The starting design is a nanobody that sits against a largely helical face of the probable GTP-binding protein EngB from Staphylococcus aureus, meeting it mainly through CDR2 and CDR3. Residues are numbered sequentially along each chain, without an antibody numbering scheme.

Target sequence: MKVNPNNIELIISAVKEEQYPETELSEVALSGRSNVGKSTFINSMIGRKNMARTSQQPGKTQTLNFYNIDEQLIFVDVPGYGYAKVSKTQREKFGKMIEEYITKRENLQLVIQLVDLRHDPTQDDILMYNYLKHFDIPTLVICTKEDKIPKGKVQKHIKNIKTQLDMDPDDTIVSYSSIQNNKQQQIWNLIEPYIS

Starting nanobody sequence: QVQLQESGGGLVQAGGSLRVSCAASGRTLSGYAMAWFRQAPGKEREFLAAMTSSGVANYGDSVRGRFTISRDYAKNSVDLQLDGLRPEDTAVYYCAAGKGLFGLSDPDDYDYWGQGTQVTVSS

Structure prediction before any mutation:
Amino acid sequence: MKVNPNNIELIISAVKEEQYPETELSEVALSGRSNVGKSTFINSMIGRKNMARTSQQPGKTQTLNFYNIDEQLIFVDVPGYGYAKVSKTQREKFGKMIEEYITKRENLQLVIQLVDLRHDPTQDDILMYNYLKHFDIPTLVICTKEDKIPKGKVQKHIKNIKTQLDMDPDDTIVSYSSIQNNKQQQIWNLIEPYIS
Amino acid sequence: QVQLQESGGGLVQAGGSLRVSCAASGRTLSGYAMAWFRQAPGKEREFLAAMTSSGVANYGDSVRGRFTISRDYAKNSVDLQLDGLRPEDTAVYYCAAGKGLFGLSDPDDYDYWGQGTQVTVSS
């Protein structure tokens, strides 16, 4: 599928269900640990600079950001989990906001869970994956920062992540470099069945 | 006013199994994650397993595949089945409860703690 980068807009930033946009468009949520490169991934996929931004600062309200993507789908930018500089109360609020969206939103068709290709999955990565499987949420695992791994080692790192997440054999895992933008169309092809 | 009470600890031979239980009193913890940690003398408290209020389980690396967390919402309790025990599993085992969805491996995210139950694994 092709996305017109000039027809993309932030619809709303929401913290609770009553604020979610009223549309019939399918939603693809993007999840990952803080600093996994989620904003860079979003921007590379849609062909924009600085459209998605990091908002994981202490004391700042964290929101679900709903982006209308060329009137074909909505990307839902979910606040990053595991940010050590937020208070316990803020982490509890983030958890409730995420849980409400994932469990109640009928428009949600797919979660893209980003993990860093360079490292073992964190306990929060494993928990998030298990959470999505528990609620039968279709999940695509994308390993970011592929450009930081020698090309001959990439599949070994993917296999390690797949093993440590104990991935459902039906779920897909692929690697990606947002800097090189090297698999954009492949990833769109993986997303397309969920938004038709 | 929540009290957590662990039970089921004891002495067991290496390779053996044990079941530790945690009962909560004072109020229902249905909206809480519940977790097990352990602490050996001179070591930091180690995350073993947690179960979210929604029933999603997660395990620490050292015990994955050997330990199984289960929860009984009607009895307001959480159990940890300890299989394939080794002498290095010898520790005080603690139950904890907290409201987070994430950060469940961090002891600082838990509001309530039990007093612990000793598990000793002989070689």

In CDR2, S54, V56 and N58 lie along a surface formed by the target's E99, Q123, L127, N130, Y131, H134 and F135. In CDR3, F102 rests among target Y81, G95, D124 and M128, while D109 and D111 form salt bridges with target R91 and K88. All structures described here are computed, as is every verdict on whether a mutation strengthens, weakens or maintains binding; nothing is measured. Each round mutates the working design, the best so far, and is compared with it.

Round 1 introduces A57T and K99E, a pair expected to reduce affinity. The binder's T57 gains a backbone hydrogen bond to target N130, although its Y59 loses one to Q123. The binder's K99 had packed against target E92, and glutamate there puts two negative charges close together. That repulsion is a plausible cause, and the starting design is kept.

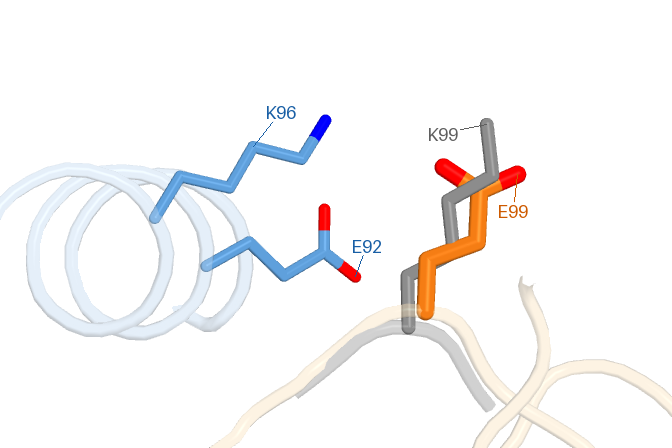
The K99E mutation beside target E92 and K96, with the old side chain in gray, the new one in orange and target residues in blue. Here and below, any dashes link polar atoms that lie close in one sampled model; the text counts only contacts that most of the models share.

With Y59L and D111S, round 2 scores below the working design. Leucine at 59 hardly reaches target Q123, to which the tyrosine had made a backbone hydrogen bond, and binder S54 loses its bond to H134. Serine at 111 removes an acid from near target E92, but reduces the salt bridge with K88 to a hydrogen bond. The weakened polar contacts may outweigh that relief.

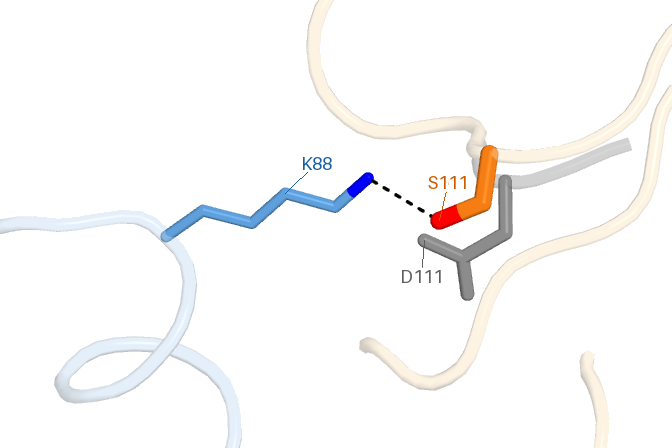
The D111S mutation with target K88.

Round 3 combines F102V and G103R and is strongly disfavored by the calculation. No reliable bound arrangement emerges, so the new contacts are unknown. Valine would leave much of the phenylalanine's space empty, while arginine adds bulk where the glycine backbone had bonded to target D124. Either could disrupt the fit.

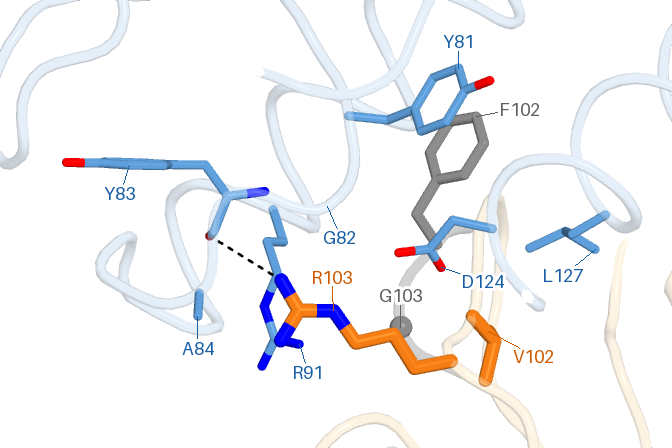
The F102V and G103R mutations, with target residues including Y81, R91, D124 and L127.

In round 4, A57T and N58L together are expected to enhance affinity. T57 again makes a backbone hydrogen bond to target N130, which alanine only grazed, and binder Y59 again loses its bond to Q123. L58 gives up the asparagine's hydrogen bonds to target Q123 and N130 and instead packs against Q123, I126 and L127. Covering these aliphatic side chains with leucine may be worth more than polar bonds that compete with water. Both mutations enter the working design.

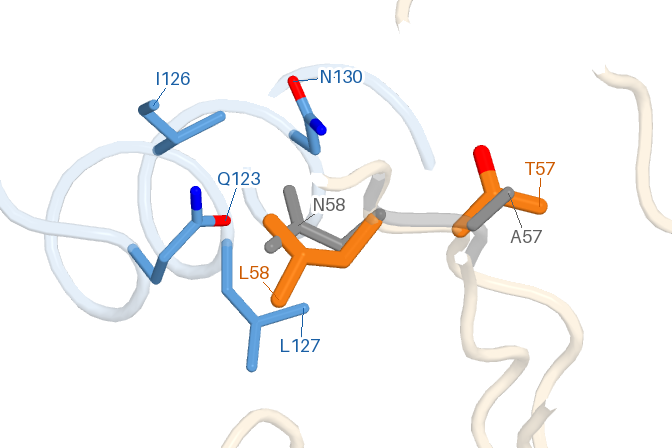
The N58L and A57T mutations with target Q123, I126, L127 and N130.

L104Y and D108K, in round 5, are expected to hurt considerably. Tyrosine at 104 packs on target L127 as leucine did, and position 108 only brushes target K88 with either charge. The contacts do not explain a loss this large.

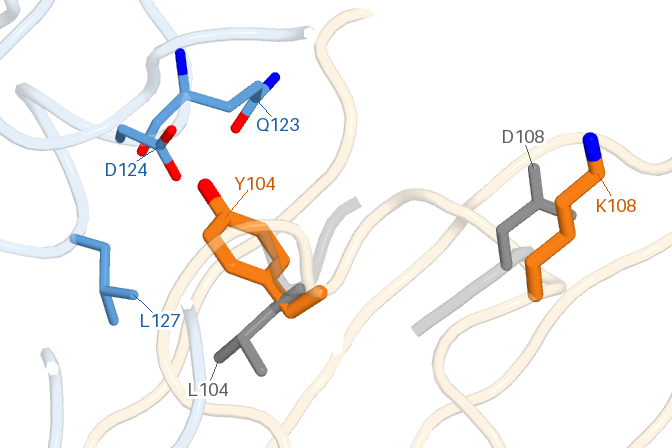
The L104Y and D108K mutations with target Q123, D124 and L127.

Round 6 pairs F102L with Y110N and scores far below the working design. Leucine at 102 keeps target Y81 and D124 and touches L127, but loses G95 and M128, suggesting that it fills the site less completely than the ring. Position 110 has little contact with the target before or after, though its tyrosine could help support the loop.

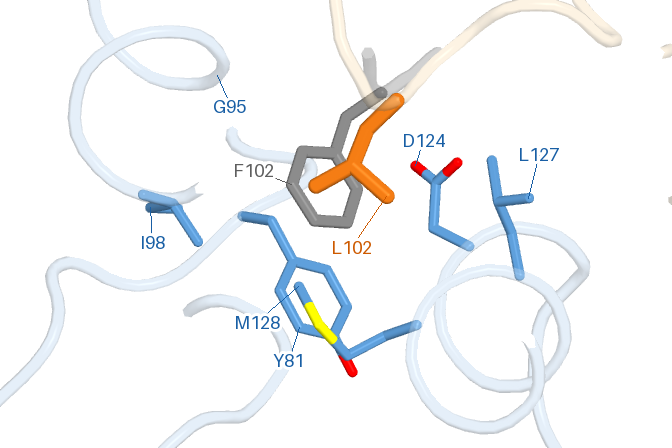
The F102L mutation among target Y81, G95, I98, D124, L127 and M128.

The calculation strongly disfavors S54K and S105L in round 7. Lysine at 54 keeps the backbone bond to target H134 and the contact with F135, but merely packs against E99, losing the serine's hydrogen bond without forming a salt bridge. An unpaired charge there could be costly. Leucine at 105 lies against target Q123 as serine did, so its share of the loss is unclear.

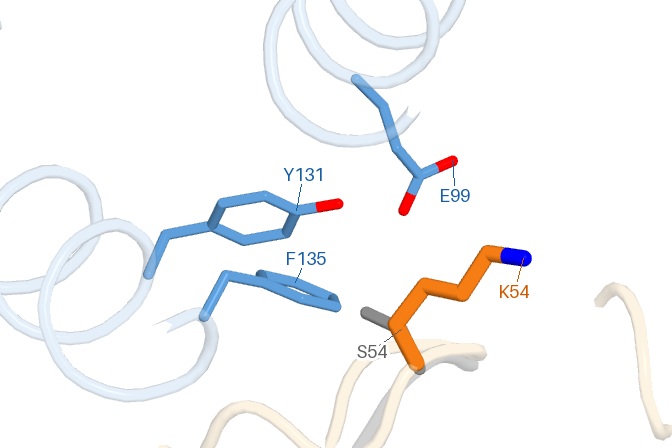
The S54K mutation with target E99, Y131 and F135.

Round 8 brings S54L and D109E, which score above the working design. L54 also gives up the hydrogen bond to target E99, packing against it and F135 while keeping the backbone bond to H134. An uncharged, nonpolar side chain plausibly suits the neighboring aromatic ring. E109 preserves the salt bridge to target R91 with a longer reach. The two effects cannot be separated, and both mutations are carried forward.

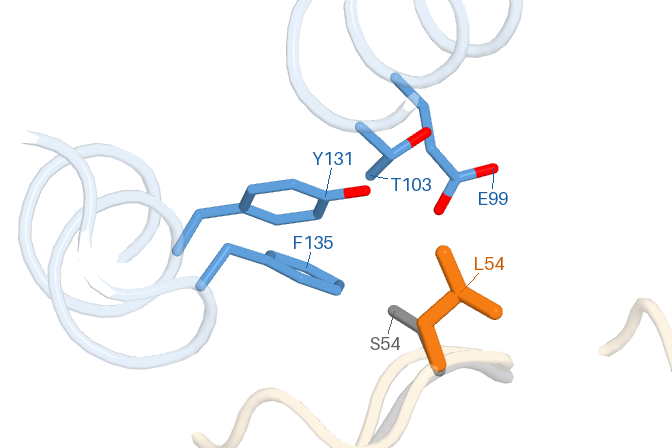
The S54L mutation with target E99, T103, Y131 and F135.

For L54R and K99D, round 9 predicts reduced affinity. Arginine at 54 forms a salt bridge with target E99 and retains the H134 and F135 contacts. At binder position 99, however, a lysine that only skimmed target E92 becomes an acid pressed against it. This echoes round 1 and suggests repulsion, though the arginine may also fit less well than leucine.

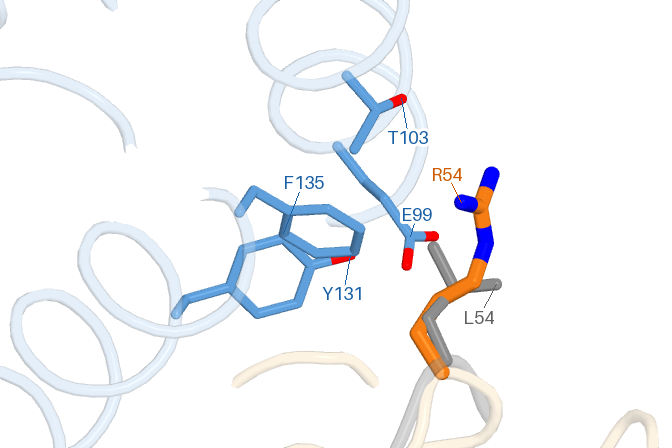
The L54R mutation with target E99, T103, Y131 and F135.

Round 10, with V56Y and L58N, falls far below the working design, and the complex cannot be modelled with confidence. Valine at 56 had fitted against target N130, Y131 and H134, where tyrosine may be too large. The return to asparagine at 58 removes the leucine that covered target I126 and L127, but asparagine allowed a defined complex at the start, which casts more suspicion on the tyrosine.

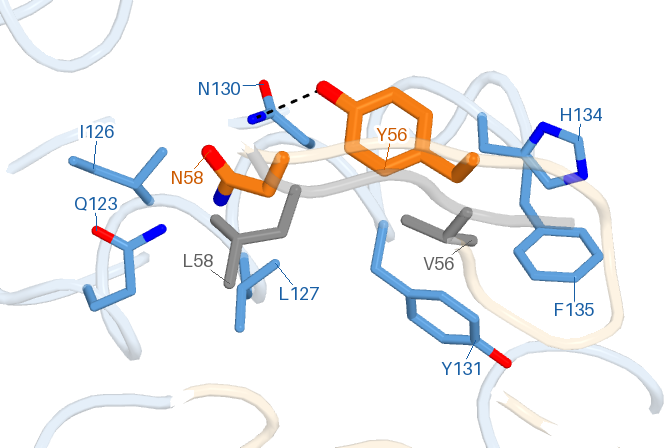
The V56Y and L58N mutations, with target residues including I126, L127, N130, Y131 and H134.

T28D and L101T are favored by the calculation in round 11. Position 28, in CDR1, makes no lasting contact with the target in either form. Threonine at 101 still packs on target G95 and Y131 but no longer touches E99, as leucine had come to do. A shorter, more polar residue may sit more easily beside that acid, although the contacts offer no clear explanation. Both mutations join the working design.

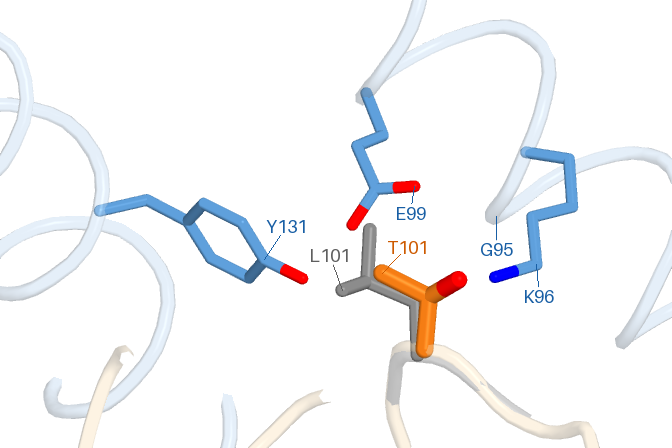
The L101T mutation with target G95, K96, E99 and Y131.

Round 12 tests L54Y and G100R, which are expected to hurt. Tyrosine keeps the leucine's contacts and extends to target T103. Arginine at 100 forms a salt bridge with target E92, which glycine scarcely touched, but also lies against the positively charged K88. That repulsion, or the loss of glycine's conformational freedom, may outweigh the added contacts.

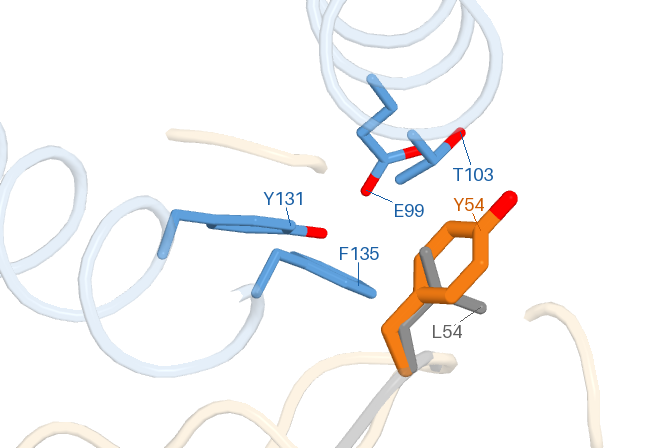
The L54Y mutation with target E99, T103, Y131 and F135.

The V56I and L104A design of round 13 scores below the working design. Isoleucine at 56 meets the same target residues as valine, whereas alanine at 104 is too short to maintain the packing on target L127. Losing that hydrophobic contact is the more evident explanation.

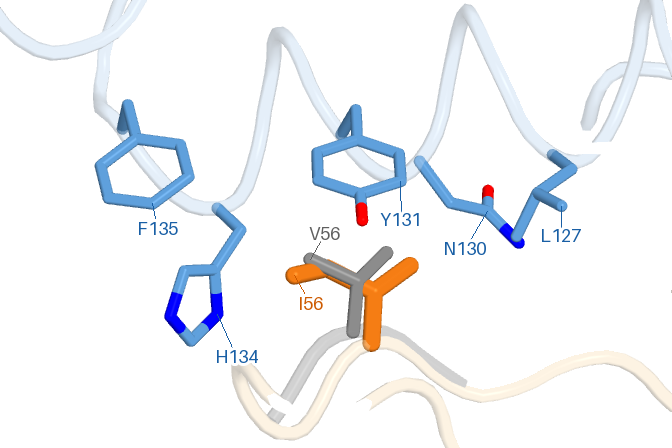
The V56I mutation with target L127, N130, Y131, H134 and F135.

In round 14, T52S and F102Y are expected to reduce affinity. Without the threonine's methyl group, position 52 all but loses target Y131. Tyrosine at 102 retains target Y81, G95, I98 and M128 but loses D124 and L127, perhaps because the ring shifts to accommodate its hydroxyl. Both small chemical changes thus thin the packing.

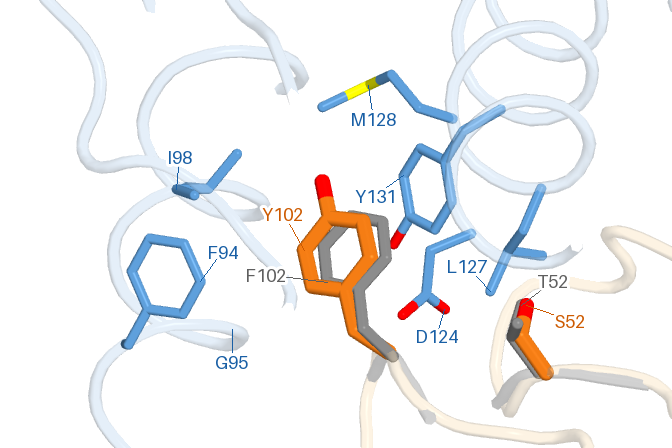
The F102Y and T52S mutations, with target residues including G95, I98, D124, L127, M128 and Y131.

Round 15 makes V56L and L58M and is heavily disfavored. Leucine at 56 additionally reaches target L127, but methionine at 58 loses I126 and L127, keeping only Q123. The backbone bonds from binder L54 to target H134 and from binder T57 to target N130 also disappear. These conservative substitutions appear to shift the seating of CDR2.

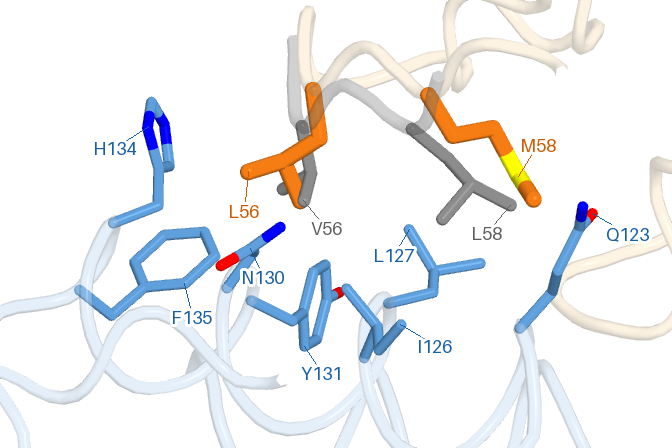
The V56L and L58M mutations, with target residues including Q123, I126, L127, N130, Y131 and H134.

K99V with F102L, in round 16, is expected to hurt. Valine packs on target E92 as lysine did, but offers no complementary charge. Leucine at 102 touches only target F94 and L127 in place of the phenylalanine's broad contact surface, and binder T101 loses target Y131. As in round 6, the smaller side chain seems to underfill the site.

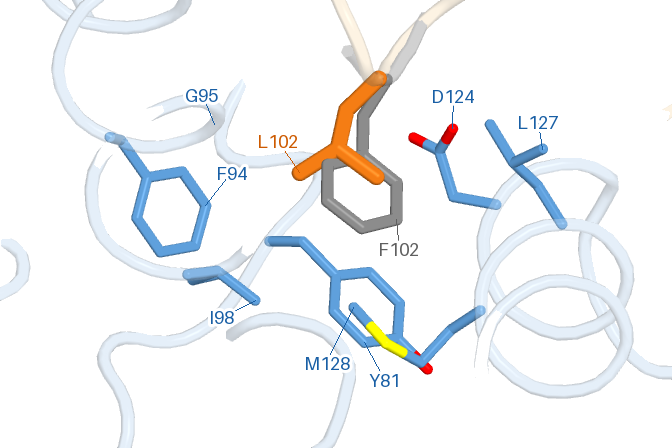
The F102L mutation among target Y81, F94, G95, I98, D124, L127 and M128.

The best design overall is therefore that of round 11, carrying T28D, S54L, A57T, N58L, L101T and D109E. It scores far above the starting design, and its interface is predicted with confidence.

Final nanobody sequence: QVQLQESGGGLVQAGGSLRVSCAASGRDLSGYAMAWFRQAPGKEREFLAAMTSLGVTLYGDSVRGRFTISRDYAKNSVDLQLDGLRPEDTAVYYCAAGKGTFGLSDPDEYDYWGQGTQVTVSS

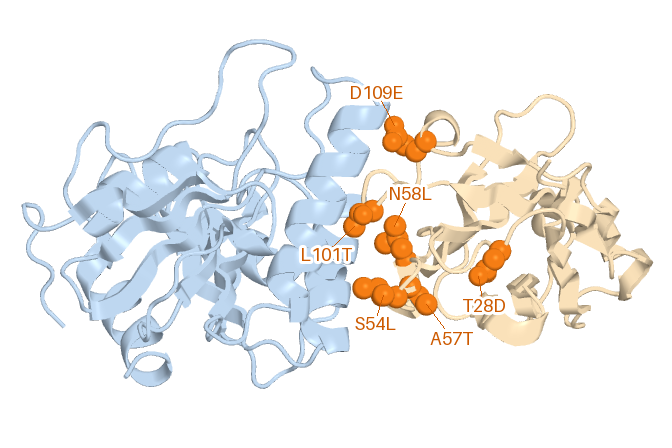
The whole final complex, with the target in pale blue, the binder in pale orange and the side chains that differ from the start as orange spheres.

Because mutations come in pairs, preferences at single positions remain inferences. Within that limit, the predictions favor a binder with closely fitted nonpolar side chains against this helical face. In CDR3, that means phenylalanine at 102 among target Y81, G95, I98, D124, L127 and M128, flanked by threonine at 101 and glycine at 103, with leucine at 104 on target L127. In CDR2, it means threonine at 52 on target Y131, leucine at 54 beside F135, valine at 56 against N130, Y131 and H134, and leucine at 58 over I126 and L127, with backbone bonds from 54 and 57 preserved.

At the charged edge, the predictions favor binder acids at 109 and 111 opposite target R91 and K88, and lysine at 99 near target E92. They argue against an acid at binder position 99, valine, leucine or tyrosine at 102, extra bulk at 56, and new positive charges at 54 or 100, even where these offer a salt bridge.